Q: What is the target?

A: It is chlorophyllide reductase from Hyphomicrobiales, or possibly one domain of it. The binder is a 120-residue nanobody.

Q: I have the two sequences, each numbered sequentially rather than by an antibody scheme.

Target: MPFFHRKTALAIVGAAATLMQPFAATALPSTAKGQISVGQVMEMIEKADSSPTARQTLVAYVAGVGEAAGVMVDTIGNGGSRIVSCKNAFRLDTGSVRAALKTGAPRQSTWSETPATPLIVADMVKRAGCRIKN

Starting nanobody: QVQLVESGGGLVQAGGSLRLSCAASGSSFSLYSMGWYRQAPGKQREVVATSSKDGTTNYADSVKGRFTISRDNDKNTVDLQMNNLKPEDTADYYCRALRRLSPYVNLLYWGQGTQVTVSS

The predicted pose of the binder on its target:
């Protein structure tokens, strides 16, 4: 008879097996349009201390964003005149990235569908003091 | 993820001493540059002392000769010995861990802080 009581609790806790699904969580998804999501970037930051894969992915993503922005600023200034000028170099770290994402996407429930790169770039450009000439 | 927990803050009379301790969790503590920062009411957070991963230490001019930073890579701790405390040392003190991964990316972590009050 105790097993029927346990099975009844387990059947109700079949909802609890559902409640234990955090163990089944895998890599967080990109947005529906295939953009890197806030959830993915936050996961890379969370794991970067202990996971070489997360660390290398984070470095490649962030360096790519920063370098691409730099190339575009230099390319637009082709011919010796810069259309965009900035007071400071572009700088990123896990603190500034996390802060930008939390500011732009304060509810974690929205992270899987919120594109990360626009929020990171907007914050980076703001902190660099960029302006458009002419 | 690295977590940093400060301890050892409190109320002390001017001329006194305190020892702050920061316990780090996570992996690879020896790869981090560790530091103590402080923020007084109405002021910006400022560096107090740093200990790089190679053991090089640096101090703000206002604390040189009075404060000593030390780290223990076996215990994952960084301490700040504060001697000859002055009322202007009153602040929230924060532990910081920094690891440079690339020119564009640092791993940066802050503790929650510990309050130090120096009464005259």
């Amino acid at each position: 008879m105790p097993f029927f009581h346990r099975k009844t609790a387990l059947a109700i806790v079949g909802a609890a097996a559902t409640l234990m699904q955090p163990f089944a969580a895998t890599a967080l998804p990109s947005t529906a349009k295939g953009q890197i999501s806030v959830g993915q970037v936050m996961e890379m930051i969370e794991k970067a201390d202990s996971s070489p894969t997360a660390r290398q992915t984070l470095v490649a993503y962030v360096a790519g964003v920063g370098e691409a922005a730099g190339v575009m600023v230099d390319t637009i200034g082709n011919g010796g005149s810069r259309i965009v000028s900035c007071k400071n170099a572009f700088r990123l770290d896990t603190g500034s990235v996390r802060a930008a994402l939390k500011t732009g996407a304060p509810r974690q429930s929205t992270w899987s569908e919120t594109p990360a790169t626009p929020l990171i770039v907007a914050d980076m450009v703001k902190r660099a003091g960029c302006r458009i000439k002419n | 993820q690295v977590q940093l927990v400060e301890s050892g803050g409190g109320l002390v009379q001017a001329g006194g001493s305190l020892r702050l301790s920061c316990a780090a969790s996570g992996s690879s503590f020896s790869l981090y540059s560790m530091g103590w920062y402080r923020q007084a009411p109405g002021k910006q957070r400022e560096v107090v002392a740093t200990s790089s991963k190679d053991g090089t230490t640096n101090y703000a001019d206002s604390v040189k000769g009075r404060f000593t930073i030390s780290r223990d890579n076996d215990k994952n701790t960084v301490d700040l010995q504060m001697n000859n405390l002055k009322p202007e040392d009153t602040a929230d003190y924060y532990c910081r861990a920094l690891r440079r991964l690339s020119p564009y990316v640092n791993l940066l972590y802050w503790g929650q802080g510990t309050q130090v009050t120096v009464s005259s």

Where is the site?

A: It covers helical target residues between Ile45 and Glu67, a loop from Phe90 to Asp93, and the helix beginning at Thr94. The nanobody's CDR1 meets target Asp49, while CDR3 lies across the rest. All structures and outcomes here are computed predictions, not measurements.

Q: Take the starting nanobody as the template, the design to beat. What happens to predicted binding in the Arg99His, Tyr104Val variant?

A: It likely goes down. In the template, Arg99 sits near the like-charged target Arg55, and Tyr104 rests against target Ala63 and Glu67. The variant has no reliable placement. Losing the large ring may outweigh any relief from repulsion, but the two replacements cannot be separated.

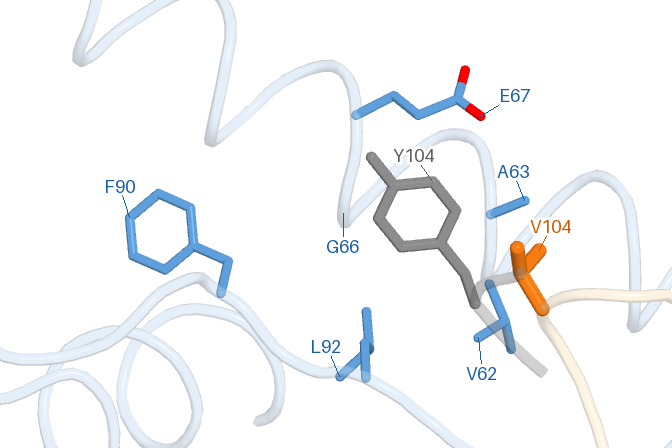
Tyr104Val beside target Val62, Ala63, Glu67 and Phe90, with the old side chain gray, the new one orange and target residues blue. Only one of the repeated predictions is pictured each time, with dashes for its possible hydrogen bonds; the text follows the consensus of the predictions, so the two can differ.

Q: Rate Leu101Ile with Leu108Trp: helps, hurts, or neutral?

A: Hurts, by prediction. Leu101 lies against target Arg55 and Val59, and Leu108's backbone hydrogen-bonds to target Thr94. The variant's position is uncertain; either isoleucine's earlier branching or tryptophan's bulk could disturb the fit of CDR3.

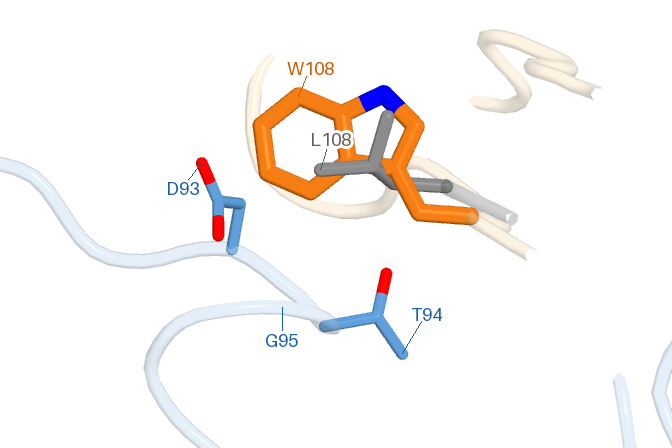
Leu108Trp beside target Asp93, Thr94 and Gly95.

Q: Is the Tyr104Arg, Leu108Val variant expected to bind more tightly than the template?

A: No, less tightly, and it finds no convincing pose. Arginine might pair with target Glu67, but it gives up the aromatic face on target Ala63. Valine could also strain the backbone that meets target Thr94.

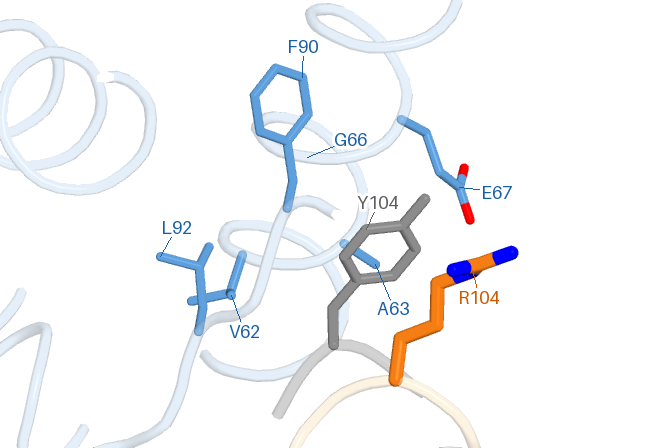
Tyr104Arg laid onto the template's pose, near target Val62, Ala63, Glu67 and Phe90.

Q: Does Ser28His make the modelled binder less effective?

A: No, about equally effective. Ser28 only grazes target Asp49, whereas histidine hydrogen-bonds to that residue's backbone. Meanwhile binder Gln1 stops packing against target Glu46, which may offset the gain. The template stays.

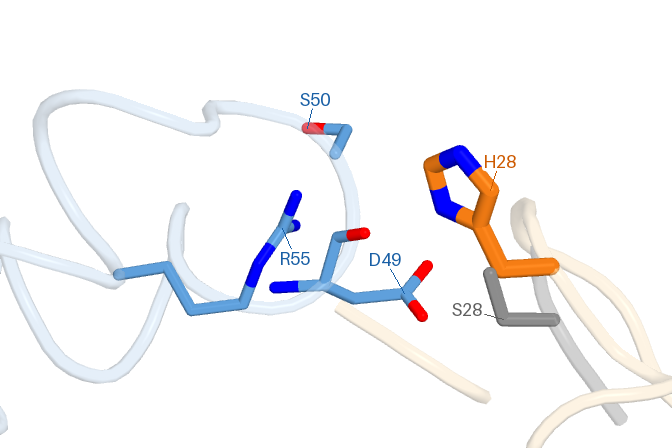
Ser28His beside target Asp49, Ser50 and Arg55.

Q: Consider Thr56Lys with Tyr104Gly. Does the pair raise, lower, or preserve predicted binding?

A: Lowers it, leaving no dependable pose. Thr56, in CDR2, has no lasting contact with the target. Glycine removes the side chain covering target Ala63 and Glu67 and makes CDR3 more flexible, so it is the likelier cause, though that is unproven.

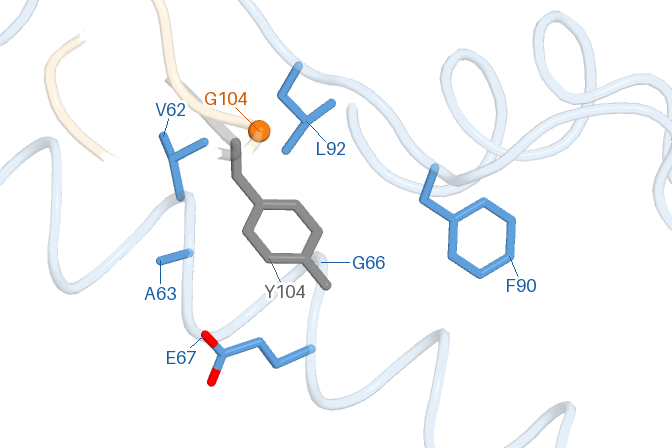
Tyr104Gly beside target Val62, Ala63, Glu67 and Phe90.

Q: Briefly, how does Tyr32Phe change binding?

A: It erodes predicted binding. Tyr32 hydrogen-bonds to target Asp49, and without its hydroxyl the nanobody has no clear placement. Since nothing else is replaced, that bond looks like an important anchor.

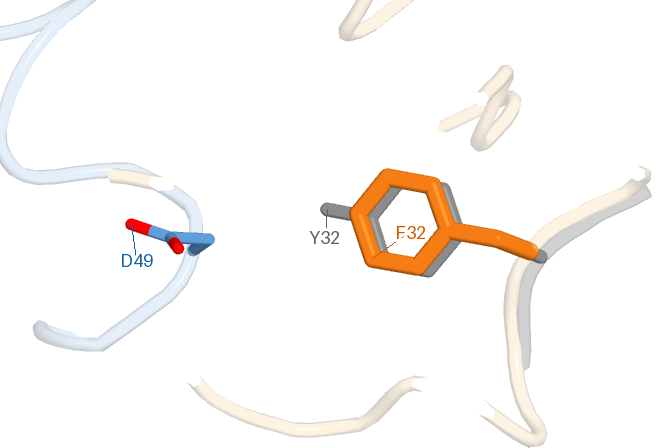
Tyr32Phe beside target Asp49.

Q: What happens to binding with Ser27Asp and Leu107Thr?

A: It is predicted to fall. Ser27 hydrogen-bonds to target Asp49, and Leu107 leans on target Ala48. The variant cannot be placed with confidence. Aspartate would probably repel Asp49, and threonine offers less nonpolar surface, so either could contribute.

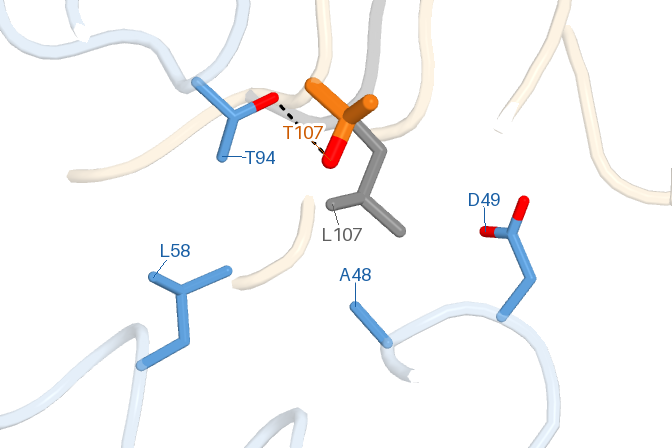
Leu107Thr near target Ala48, Asp49, Leu58 and Thr94.

Q: Does Ser52Thr help, hurt, or make no difference?

A: It is roughly neutral in the prediction. Neither residue at this CDR2 position makes steady contact with the target. Binder Gln1 loses its packing against target Glu46, at little apparent cost. The template is still the starting design.

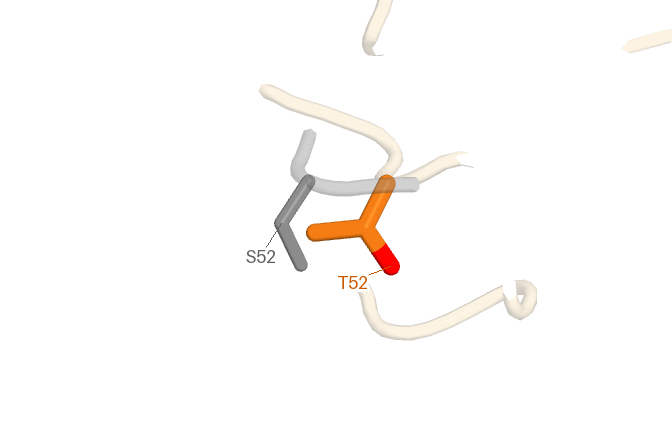
Ser52Thr, with no target residue close enough to be drawn.

Q: Does the Arg100Glu, Val105Ile variant bind more tightly than the template?

A: Yes, far more tightly by prediction, and it becomes the template. Arg100 has no stable partner, but Glu100 forms a salt bridge with target Arg91. Val105 touches target Val59 and Val62; the larger isoleucine also reaches Leu58, Leu92, Asp93 and Thr94.

Nearby, binder Asn106 and the Pro103 backbone gain hydrogen bonds to target Arg91, and Tyr104 pairs backbone to backbone with target Leu92, although one bond from Asn106 to target Thr94 is lost. Matching charge and fuller hydrophobic packing plausibly seat CDR3 against the target loop, but neither replacement can take sole credit.

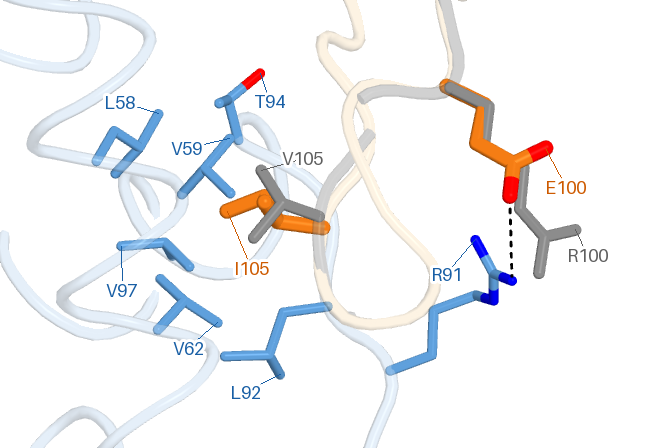
Val105Ile and Arg100Glu among target Leu58, Val59, Val62, Arg91 and Leu92.

Q: Do Glu100Ser and Leu107Lys make the binder less effective?

A: Yes, much less, according to the prediction, and no trustworthy pose remains. Serine cannot form the salt bridge to target Arg91, and lysine brings a charge to the nonpolar contact with target Ala48.

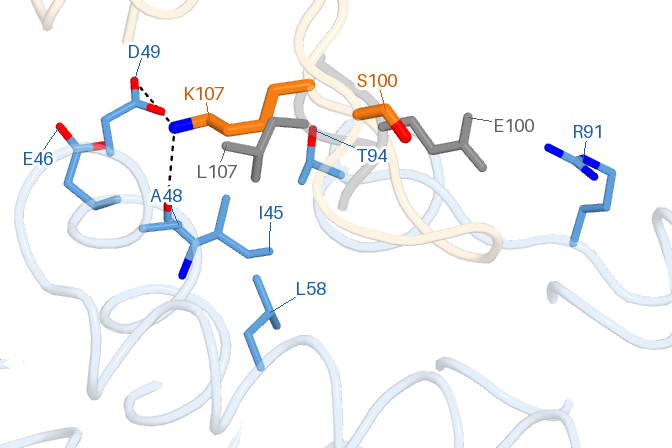
Leu107Lys and Glu100Ser near target Ala48, Asp49, Leu58 and Arg91.

Q: Consider Tyr104Arg with Tyr109Glu. Is binding raised, lowered, or preserved?

A: Sharply lowered in the prediction, with the pose unresolved. Tyr104 now covers target Val62, Ala63, Gly66 and Glu67, a mostly nonpolar patch that probably suits a ring better than arginine. Tyr109 merely brushes target Ile45 and Asp49, but glutamate there could repel the latter.

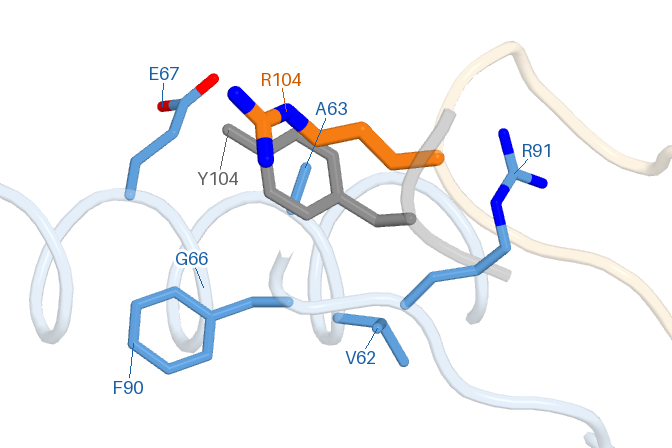
Tyr104Arg laid onto the template's pose, near target Val62, Ala63, Glu67 and Arg91.

Q: How do Tyr32Trp and Glu100Lys change binding?

A: They severely erode predicted binding, and the variant has no settled position. Tryptophan lacks the hydroxyl that meets target Asp49, while lysine would turn attraction to target Arg91 into repulsion.

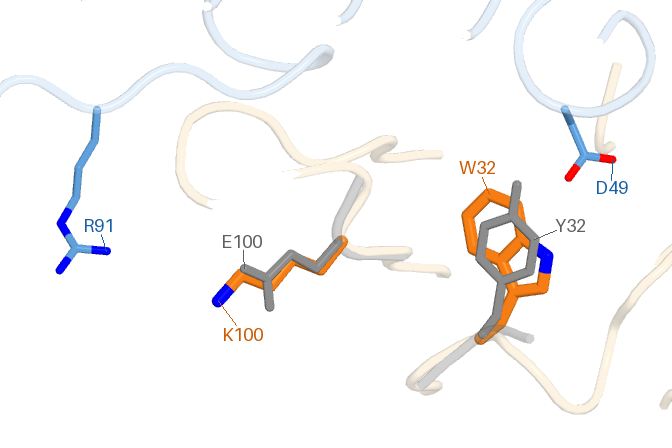
Tyr32Trp and Glu100Lys with target Asp49 and Arg91.

Q: What happens to binding in the Asn106Ser variant?

A: It is expected to go up, making this the template. Serine keeps the backbone hydrogen bonds to target Leu92 and Thr94 but drops asparagine's bond to target Arg91 and its packing on Asp93. These contacts do not explain the gain; perhaps a smaller side chain lets the backbones pair more comfortably.

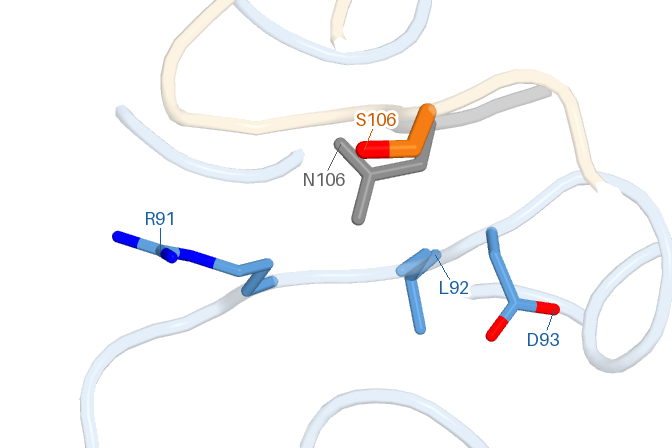
Asn106Ser beside target Arg91, Leu92 and Asp93.

Q: Rate Leu101Glu with Tyr104Phe: helps, hurts, or neutral?

A: Hurts badly, by prediction. Glu101 still lies against target Arg55 and Val59, and adds a salt bridge to Arg55. Phe104 keeps the backbone bond to target Leu92 but loses touch with Val62 and Phe90, while binder Ile105 no longer packs on Leu92. The salt bridge apparently cannot make up for looser packing and a charge beside nonpolar Val59, though the blame cannot be apportioned.

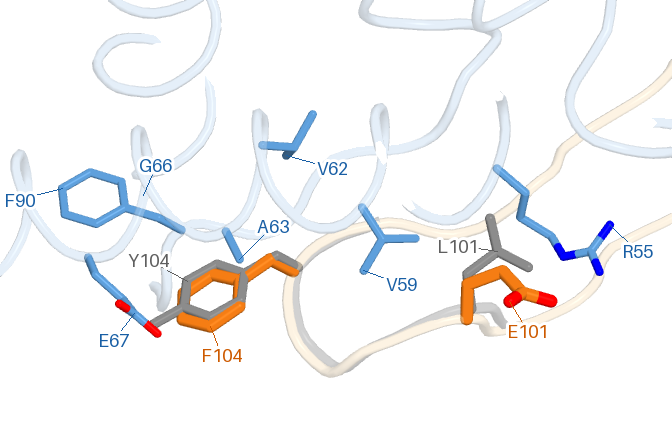
Tyr104Phe and Leu101Glu near target Arg55, Val59, Val62 and Phe90.

Q: Does the Gly26Met, Ser52Thr variant bind more tightly than the template?

A: Yes, more tightly in the model, and it takes over as template. Like glycine, Met26 scarcely reaches target Asp49, and Thr52 has no steady target contact. Binder Ser27, however, gains a hydrogen bond to Asp49. Ser52Thr alone is about neutral on the starting design, which hints that methionine acts indirectly by shaping CDR1.

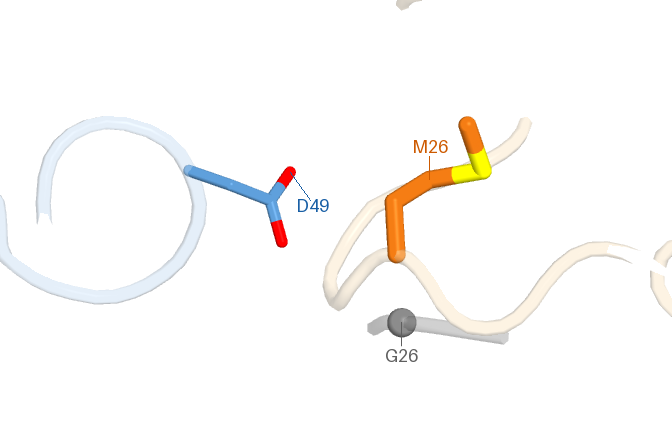
Gly26Met beside target Asp49.

Q: Do Met26Tyr and Ser28Arg make the binder less effective?

A: Yes, it is predicted to be less effective. Tyr26 remains marginal to target Asp49, while Arg28 trades serine's faint contact there for a position near the positive target Arg55. Binder Ser27 loses hydrogen bonds to Asp49, and binder Arg99 stops packing on Arg55. Repulsion may displace CDR1, though tyrosine could also contribute.

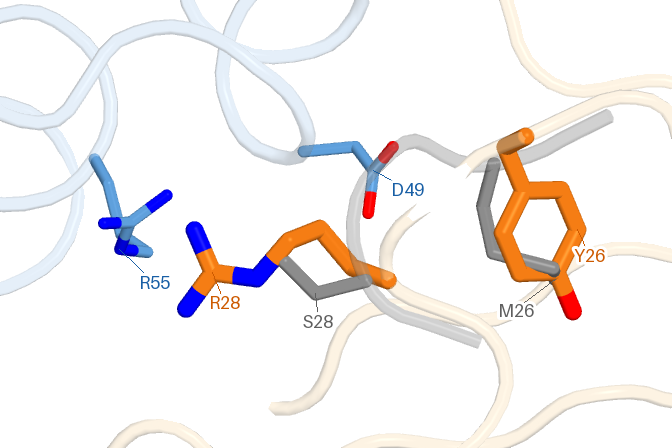
Ser28Arg and Met26Tyr near target Asp49 and Arg55.

Q: Which design is best overall?

A: The one carrying Gly26Met, Ser52Thr, Arg100Glu, Val105Ile and Asn106Ser. It is predicted to bind far better than the start, with a confidently modelled interface in which Ser106 also hydrogen-bonds to target Arg91.

Final nanobody: QVQLVESGGGLVQAGGSLRLSCAASMSSFSLYSMGWYRQAPGKQREVVATSTKDGTTNYADSVKGRFTISRDNDKNTVDLQMNNLKPEDTADYYCRALRELSPYISLLYWGQGTQVTVSS

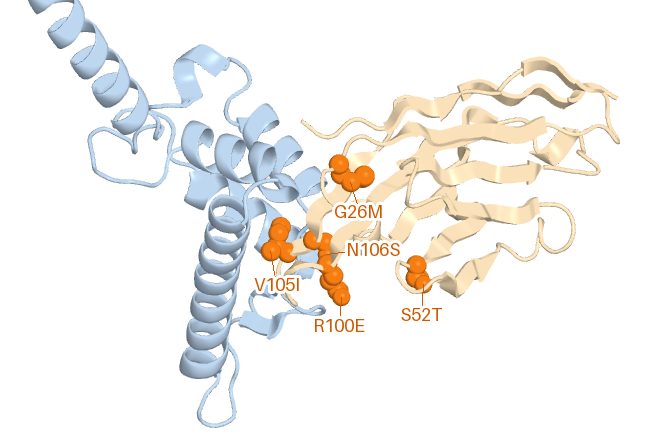
The final complex, with the target pale blue, the binder pale orange and side chains that differ from the start as orange spheres.

Q: What does this target want from a binder?

A: The predictions favor hydrogen-bond donors at binder Ser27 and Tyr32 for target Asp49, and an acid at binder position 100 for target Arg91. They favor hydrophobic packing by binder Leu101, Tyr104, Ile105 and Leu107 along the target's helices, especially around Val59 and Val62. Serine suits binder position 106, where the backbone pairs with target Leu92 and Thr94.

They disfavor removing Tyr32's hydroxyl. Less certainly, because these replacements come in pairs, they argue against replacing Tyr104, putting charges at the hydrophobic positions, placing an acid next to target Asp49, or adding positive charge near target Arg55 or Arg91.